Designing a nanobody against a thioredoxin-like fold protein

The surface this nanobody covers is mostly a helical face, where acidic and basic side chains surround a small hydrophobic patch, with a short loop alongside. It belongs to a thioredoxin-like fold domain-containing protein from Alphaproteobacteria. All structures and outcomes here come from computation, and none has been measured.

The target: MKLNISKFLIICIFFIFSKHEIVKAKTDEEIFLGNKDAKIIVIEYASMTCSHCANFHKEVYPKIKENYIDTNKIKFIFRDFPLDKQALFGSVLAKCAPKEKYFDFVKLILNTQKKWIASDNTFQDKLKNIGKLAGLNENKINTCFKDEQIVDNILKSRSDAEKKYNITSTPSLIINEKKYSAMSYETFEKIIESLIN

The starting nanobody: QVQLVETGGGLVQPGGSLRLSCAASGFTVDVDINGWARQVPGKGLEWVSRIFISGSTDYQDSVKGRFTISRDNAKSTVYLQMNSLKPEDTAVYYCAKLVILGDRLRILWGQGTQVTVSS

Modelled complex:
């Protein structure tokens, strides 16, 4: 005659809770700086061992950040284009960071190239030391270096860049789907200002 | 010296099937991306399918559900099963491998195998 309402309600609550936990894993979006909805999208393809990439981030990027990223005029994306094995591990270290620290780790790894790039296999330990000094747990770093999904995402970024834009060197900038090589801030400014107007 | 050799191409009627194989000879240094691209007459080179280190795959939209990429790491071989073939699948098919050679990341290409889908 009568259902046990207490038992039925417990079962329903359990099913609802389980469904919500399953869904959350599908919303990975690419990390960006600046304005998500900007008309102008700037993508940098770079290799962590590339000296020109380090120089771009030292001499050009700070002005881009100040004048266009921090003022919400552009959407800025960094993408991996590893040219060698050491660059691959450098990119893994950056992906090991919390998402909100990603660009800080990219900057750190590029700015410390002379401290971690080596002609032998010591580069992994040197990269781990940089990650530990920046606040990452060593076991987490070791796990990241062996994480096939992180490696796949980095290699996919390179493969997609070759397929879509025929990128063969770094740094390369994609500004509203057009490919450019390394440039001065003046050249970047001229390009962006022409697109704003 | 590392070489990639494709086999399994040929002439097939629309609706038919072919299985392409890509065998790597020489040294295989590290785990990498393996894939297939094709050169369609009158068009440029286009990616068809990729298989990643984790075993995850992706496909060009026009071949999803008809083509399946797989690999046998023990044999250093990658396969492309092509079912429900259409005349627009006619192309030279190349296997490709993104590998670490020494300290460099390089793309290796095979010589290609012709697939012709015609009545």
């Amino acid at each position: 005659m009568k259902l046990n309402i207490s038992k039925f309600l417990i079962i329903c609550i359990f099913f609802i809770f389980s469904k919500h936990e399953i869904v959350k894993a599908k919303t990975d979006e690419e990390i960006f700086l600046g304005n998500k909805d900007a008309k102008i999208i700037v993508i940098e393809y770079a290799s962590m061992t590339c000296s020109h990439c380090a120089n771009f981030h030292k001499e050009v990027y700070p002005k881009i950040k100040e004048n266009y990223i921090d003022t919400n005029k552009i959407k800025f994306i960094f993408r991996d284009f590893p040219l060698d094995k050491q660059a691959l591990f450098g990119s893994v270290l950056a992906k090991c960071a919390p998402k909100e620290k990603y660009f800080d780790f990219v900057k750190l790894i590029l700015n410390t190239q002379k401290k971690w790039i080596a002609s032998d296999n010591t580069f992994q330990d040197k990269l781990k030391n940089i990650g530990k000094l920046a606040g990452l747990n060593e076991n987490k770093i070791n796990t990241c270096f062996k994480d096939e999904q992180i490696v796949d995402n980095i290699l996919k970024s390179r493969s997609d860049a070759e397929k879509k834009y025929n990128i063969t060197s770094t740094p390369s900038l994609i500004i509203n789907e057009k490919k450019y090589s390394a440039m001065s801030y003046e050249t970047f400014e001229k390009i962006i200002e022409s697109l704003i107007n | 010296q590392v070489q990639l050799v494709e086999t399994g191409g040929g002439l097939v009627q629309p609706g038919g099937s072919l299985r392409l194989s890509c065998a790597a000879s020489g040294f295989t240094v590290d785990v990498d991306i393996n894939g297939w691209a094709r050169q369609v007459p009158g068009k440029g080179l286009e990616w068809v399918s990729r298989i990643f280190i984790s075993g995850s795959t992706d496909y060009q939209d026009s071949v999803k559900g008809r083509f399946t990429i797989s690999r046998d790491n023990a044999k250093s071989t990658v396969y492309l099963q092509m079912n429900s073939l259409k005349p627009e699948d006619t192309a030279v098919y190349y296997c490709a491998k993104l590998v670490i050679l020494g300290d460099r990341l390089r793309i290796l290409w095979g010589q290609g195998t012709q697939v012709t889908v015609s009545s």

Numbering runs sequentially along each chain and follows no antibody scheme. Every edit is in the binder, and each variant is built on the running best, initially the starting design.

Gain, loss or no change from F52Y and L105I? A large predicted loss. Beforehand, binder Phe52 in CDR2 rests against target Asp152 and Lys156, while binder Leu105 in CDR3 lies along the target loop from Pro82 to Asp84. The variant cannot be placed reliably on the target, so its contacts cannot tell us which edit is responsible.

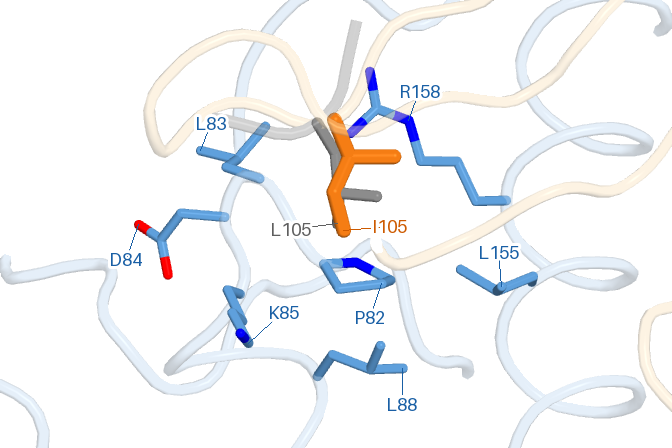
L105I beside target Pro82, Leu83, Asp84 and Arg158, with the old side chain gray, the new one orange and the target's residues blue. Here and below, any dashes link polar atoms that lie close in one sampled model; a bond that most other predictions lack is treated as absent in the text.

How does a variant with L98D and I107Y compare with the running best? It probably falls far short. In CDR3, the original Leu98 touches target Leu155 and Ile107 touches target Glu162. No dependable arrangement emerges after the edits. Burying a carboxylate against leucine is a plausible cost, though the bulkier tyrosine may contribute.

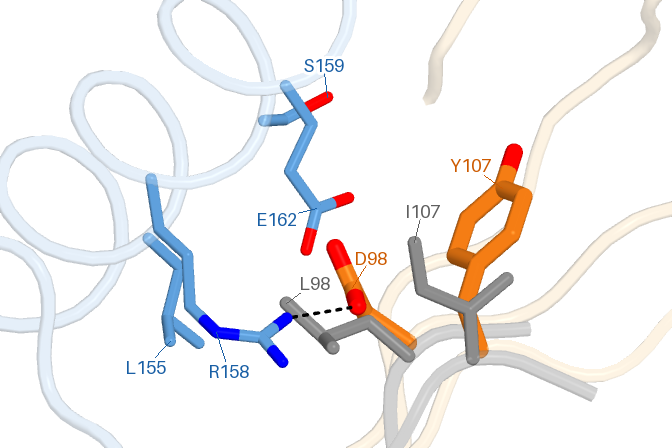
L98D and I107Y near target Leu155, Arg158 and Glu162.

How do I33K and I100E alter the way the binder recognises the target? Predicted recognition worsens sharply. Binder Ile33 in CDR1 starts against target Leu155, and binder Ile100 in CDR3 against target Lys85. Glutamate might seem a natural partner for that lysine, but the modelled complex becomes uncertain. Perhaps the new charges cannot repay the loss of nonpolar contact.

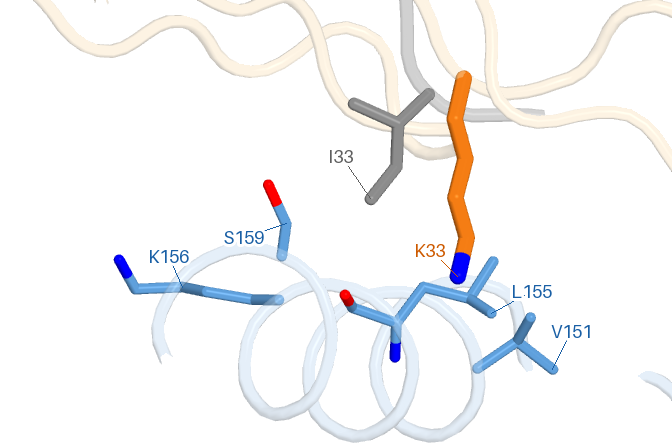
I33K, laid onto the earlier design's pose, near target Val151, Leu155 and Lys156.

Is the interaction likely to be reinforced by R50Q and F52D? No, it is predicted to be badly undermined. Binder Arg50 in CDR2 hydrogen-bonds to target Ser159 and forms a salt bridge with target Asp160. Glutamine lacks the charge for that bridge, and binder Asp52 would put an acid beside target Asp152. Either could hurt, but the variant has no trustworthy placement to check.

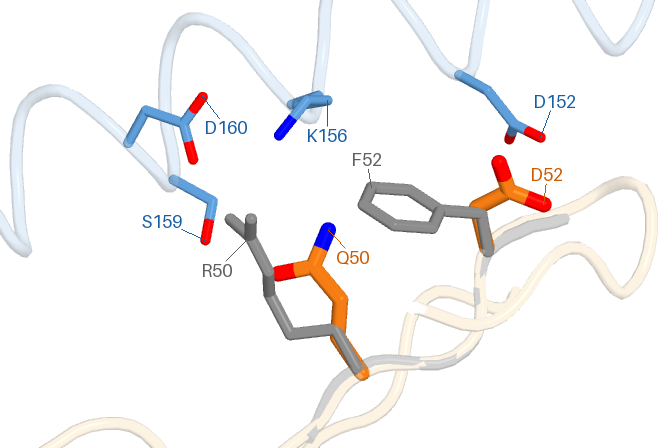
R50Q and F52D, laid onto the earlier design's pose, with target Asp152, Lys156, Ser159 and Asp160.

Do D32L and S56N weaken or strengthen binding? They strengthen predicted binding. Binder Asp32 has no lasting contact, whereas leucine in its place reaches target Leu155. Binder Ser56 only grazes target Asp152, whereas the longer asparagine hydrogen-bonds to it and to target Gln149. Both edits seem to suit their surroundings, even though binder Asp58 loses its salt bridge to target Lys156. The pair is carried forward as the running best.

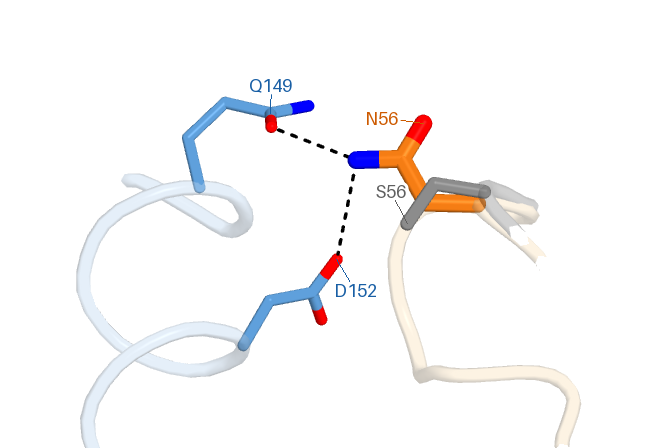
S56N with target Gln149 and Asp152.

Should we expect a gain, a loss or no change from I53L and L98V? The prediction is a loss. At binder position 53, leucine keeps the backbone hydrogen bond to target Asp152 but trades target Leu155 for Val151. At position 98, the shorter valine gives up a light touch on target Leu155 and Arg158. Thinner coverage of Leu155 may be the cost, and binder Asn56 also loses its bond to Asp152.

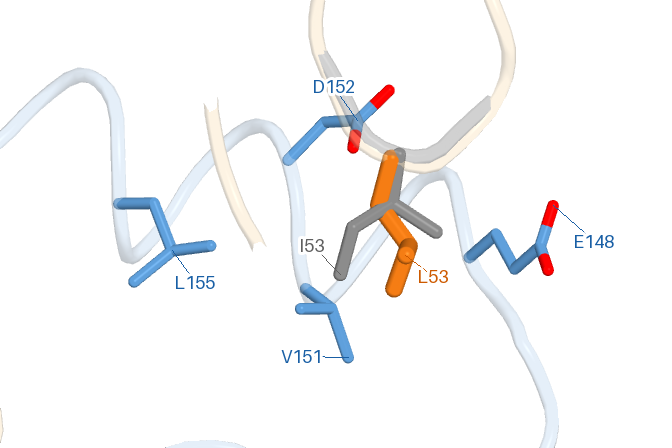
I53L among target Glu148, Val151, Asp152 and Leu155.

How do R50N and I100Y fare against the running best? The variant probably underperforms it. Binder Asn50 still hydrogen-bonds to target Ser159 but has no salt bridge to target Asp160, while binder Tyr100 lies against target Lys85 as isoleucine does. The missing charge is the likelier cause, and the return of the bridge from binder Asp58 to target Lys156 apparently fails to compensate.

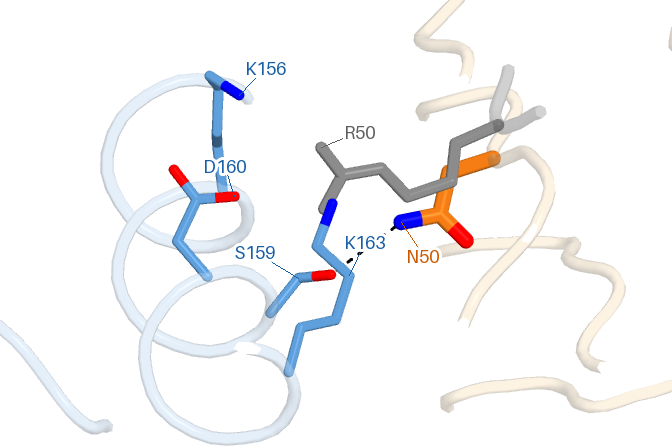
R50N facing target Lys156, Ser159 and Asp160.

What do I100F and L105I do to recognition of the target? Modelled recognition improves. Binder Phe100 stays on target Lys85, plausibly offering a broader face to the lysine's carbon chain. Binder Ile105 keeps the backbone pairing with target Leu83 and adds packing against that residue and target Arg158. Nearby, binder Arg104 gains a salt bridge to target Asp84, although binder Asn56 lets go of target Asp152. We cannot divide the credit, and both edits join the running best.

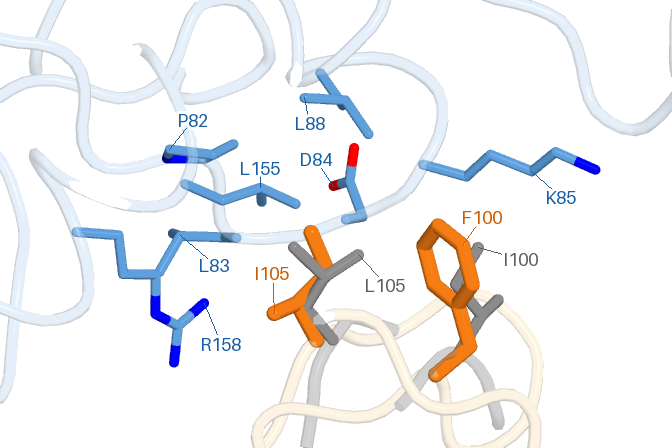
L105I and I100F with target Pro82, Leu83, Asp84, Lys85 and Arg158.

Are F52H and S54N likely to reinforce the interaction? No, they are expected to undermine it severely. Binder His52 keeps the ring's contacts and even adds a hydrogen bond to target Asp152. However, Asp152 loses its bonds to the side chain and backbone at binder position 54, and to the backbone of binder Ile53. This suggests that the close fit of CDR2 around the carboxylate is worth more than the added bond.

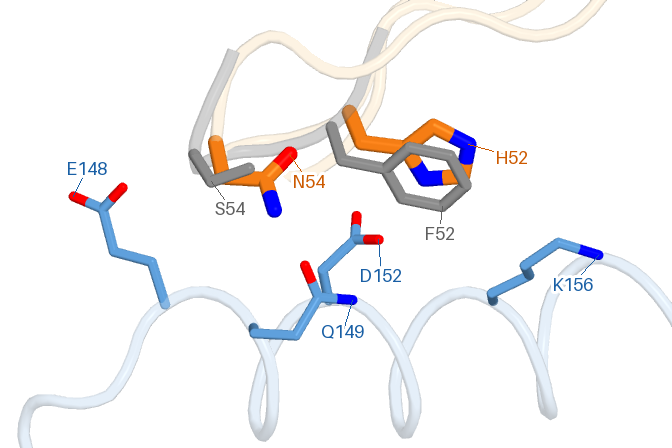
S54N and F52H near target Glu148, Asp152 and Lys156.

Is binding weaker or stronger with F52G and I105L? Neither; predicted binding holds about steady. Binder Gly52 scarcely reaches target Asp152 and Lys156, but binder Ile33 and Arg50 now settle against that lysine, and Arg50 bonds to its backbone. Binder Leu105 drops target Asp84 and Arg158 while picking up target Leu155. The new contacts may offset the lost ones, and the running best stands.

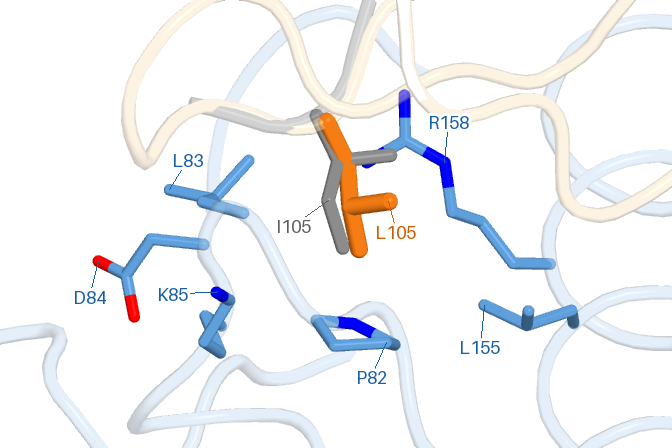
I105L beside target Pro82, Leu83, Leu155 and Arg158.

Gain, loss or no change from R50H and R106K? A large loss is predicted. Binder His50 retains the hydrogen bond to target Ser159 but, being shorter and mostly neutral, does not bridge to target Asp160. Binder Lys106 loses only a faint contact with target Arg158. As with asparagine at position 50, the lost salt bridge is the natural suspect.

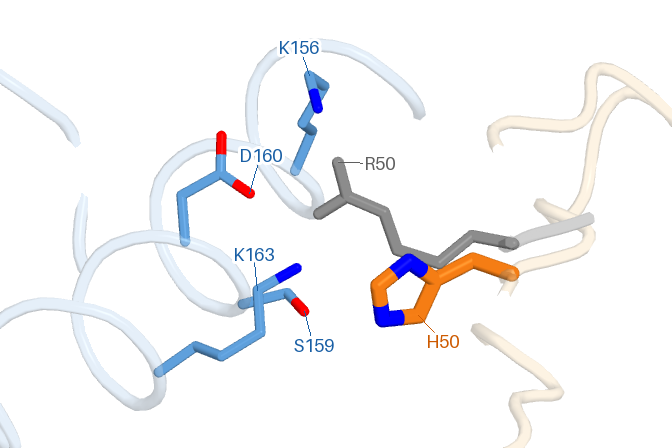
R50H facing target Lys156, Ser159 and Asp160.

How does the binder compare with the running best after S54A and R106Q? It probably matches it. Binder Ala54 loses the hydroxyl's bond to target Asp152 but keeps the backbone bond and the contact with target Glu148. Binder Gln106 brushes target Arg158 just as arginine does. The hydroxyl therefore looks dispensable while the backbone stays engaged. Neither edit is kept.

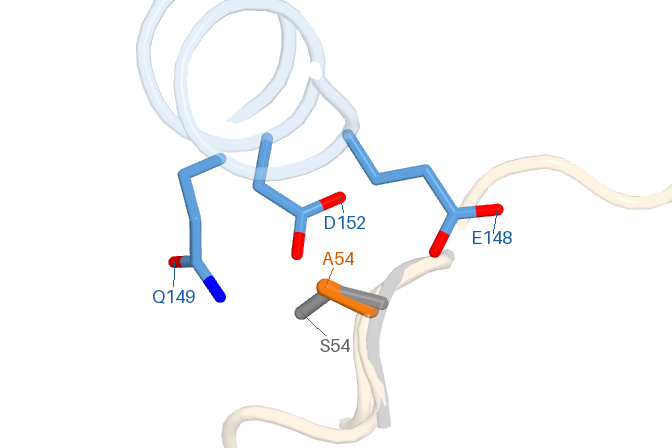
S54A with target Glu148, Gln149 and Asp152.

How does recognition respond to I53Q and R104W? It is predicted to worsen. Binder Ile53 sits against target Glu148 and Val151, whereas glutamine makes no stable contact, and the backbone bonds from binder positions 53 and 54 to target Asp152 disappear. At binder position 104, tryptophan exchanges the salt bridge with target Asp84 for contact with target Leu83. A loosened CDR2 could explain the result, though either edit may contribute.

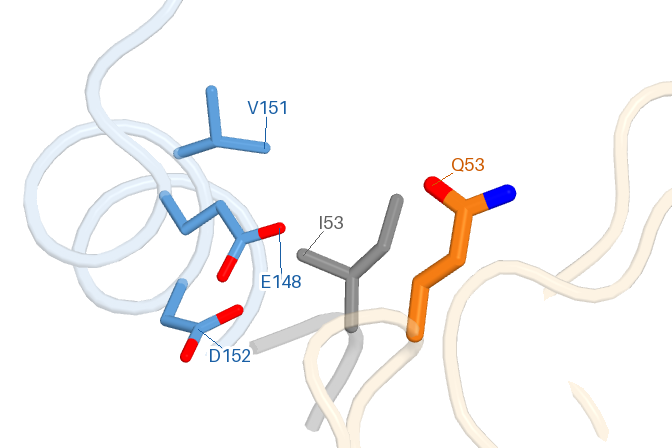
I53Q near target Glu148, Val151 and Asp152.

Would I33G and F100I reinforce the interaction? No, the computed interaction suffers greatly. Glycine removes the binder side chain that meets target Leu155. Binder Ile100 still touches target Lys85, but the bridge from binder Arg104 to target Asp84 is gone. Uncovering Leu155 probably matters, and glycine's flexibility or the loss of the ring may add to the cost.

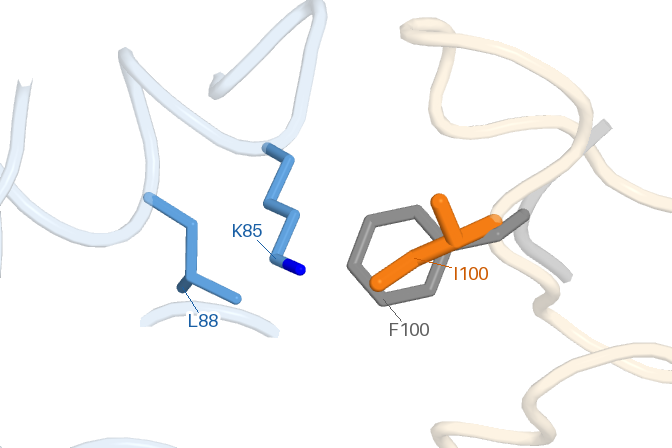
F100I beside target Lys85 and Leu88.

Do D58Y and I107R weaken or strengthen binding? They are predicted to strengthen it. Where binder Ile107 merely leans on target Glu162, arginine forms a salt bridge with it and hydrogen-bonds to target Ser159. Binder Asp58 hardly meets target Lys156, and tyrosine there has no persistent contact. Binder Asn56 regains its bond to target Asp152, while binder Arg104 loses its bridge to target Asp84. The contacts point to Arg107, though no variant isolates it, and both edits are kept.

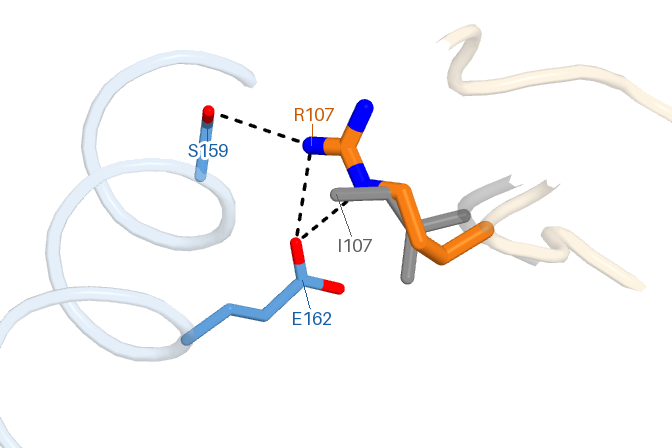
I107R with target Ser159 and Glu162.

That variant is the overall best. It carries D32L, S56N, D58Y, I100F, L105I and I107R, ranks far above the start and has a confidently predicted interface.

Its sequence: QVQLVETGGGLVQPGGSLRLSCAASGFTVDVLINGWARQVPGKGLEWVSRIFISGNTYYQDSVKGRFTISRDNAKSTVYLQMNSLKPEDTAVYYCAKLVFLGDRIRRLWGQGTQVTVSS

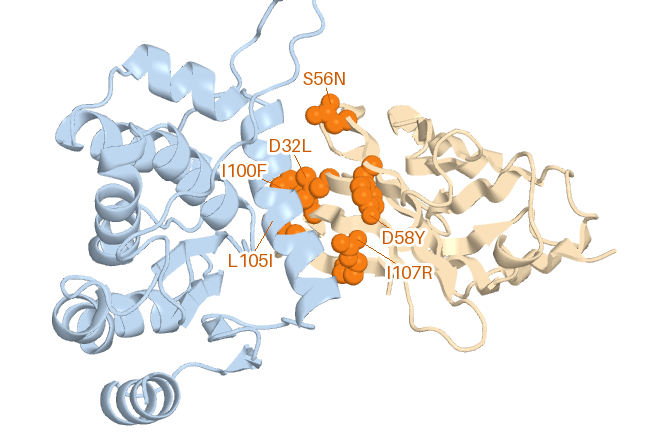
The whole final complex, with the target pale blue, the binder pale orange and the side chains that differ from the start as orange spheres.

So what does this target want from a binder? The predictions favor hydrophobic side chains at binder positions 32 and 33 over target Leu155, with isoleucine at 53 and leucine at 98 close by. They favor arginine at binder positions 50 and 107, long enough to pair with target Asp160 and Glu162. Around target Asp152, they favor close backbone bonding from CDR2, a small residue at 54 and asparagine at 56. Along the target loop, the preferred combination is binder Phe100 and Ile105, with the backbone pairing intact.

Because the edits come in pairs, the warnings are inferences. The predictions argue against charges or gaps beside target Leu155, against removing the charge of binder Arg50, and against polar replacements at binder positions 52 and 53. Binder position 106 appears to contribute little, and even the ring at 52 can go in a variant where its neighbours take up the contact.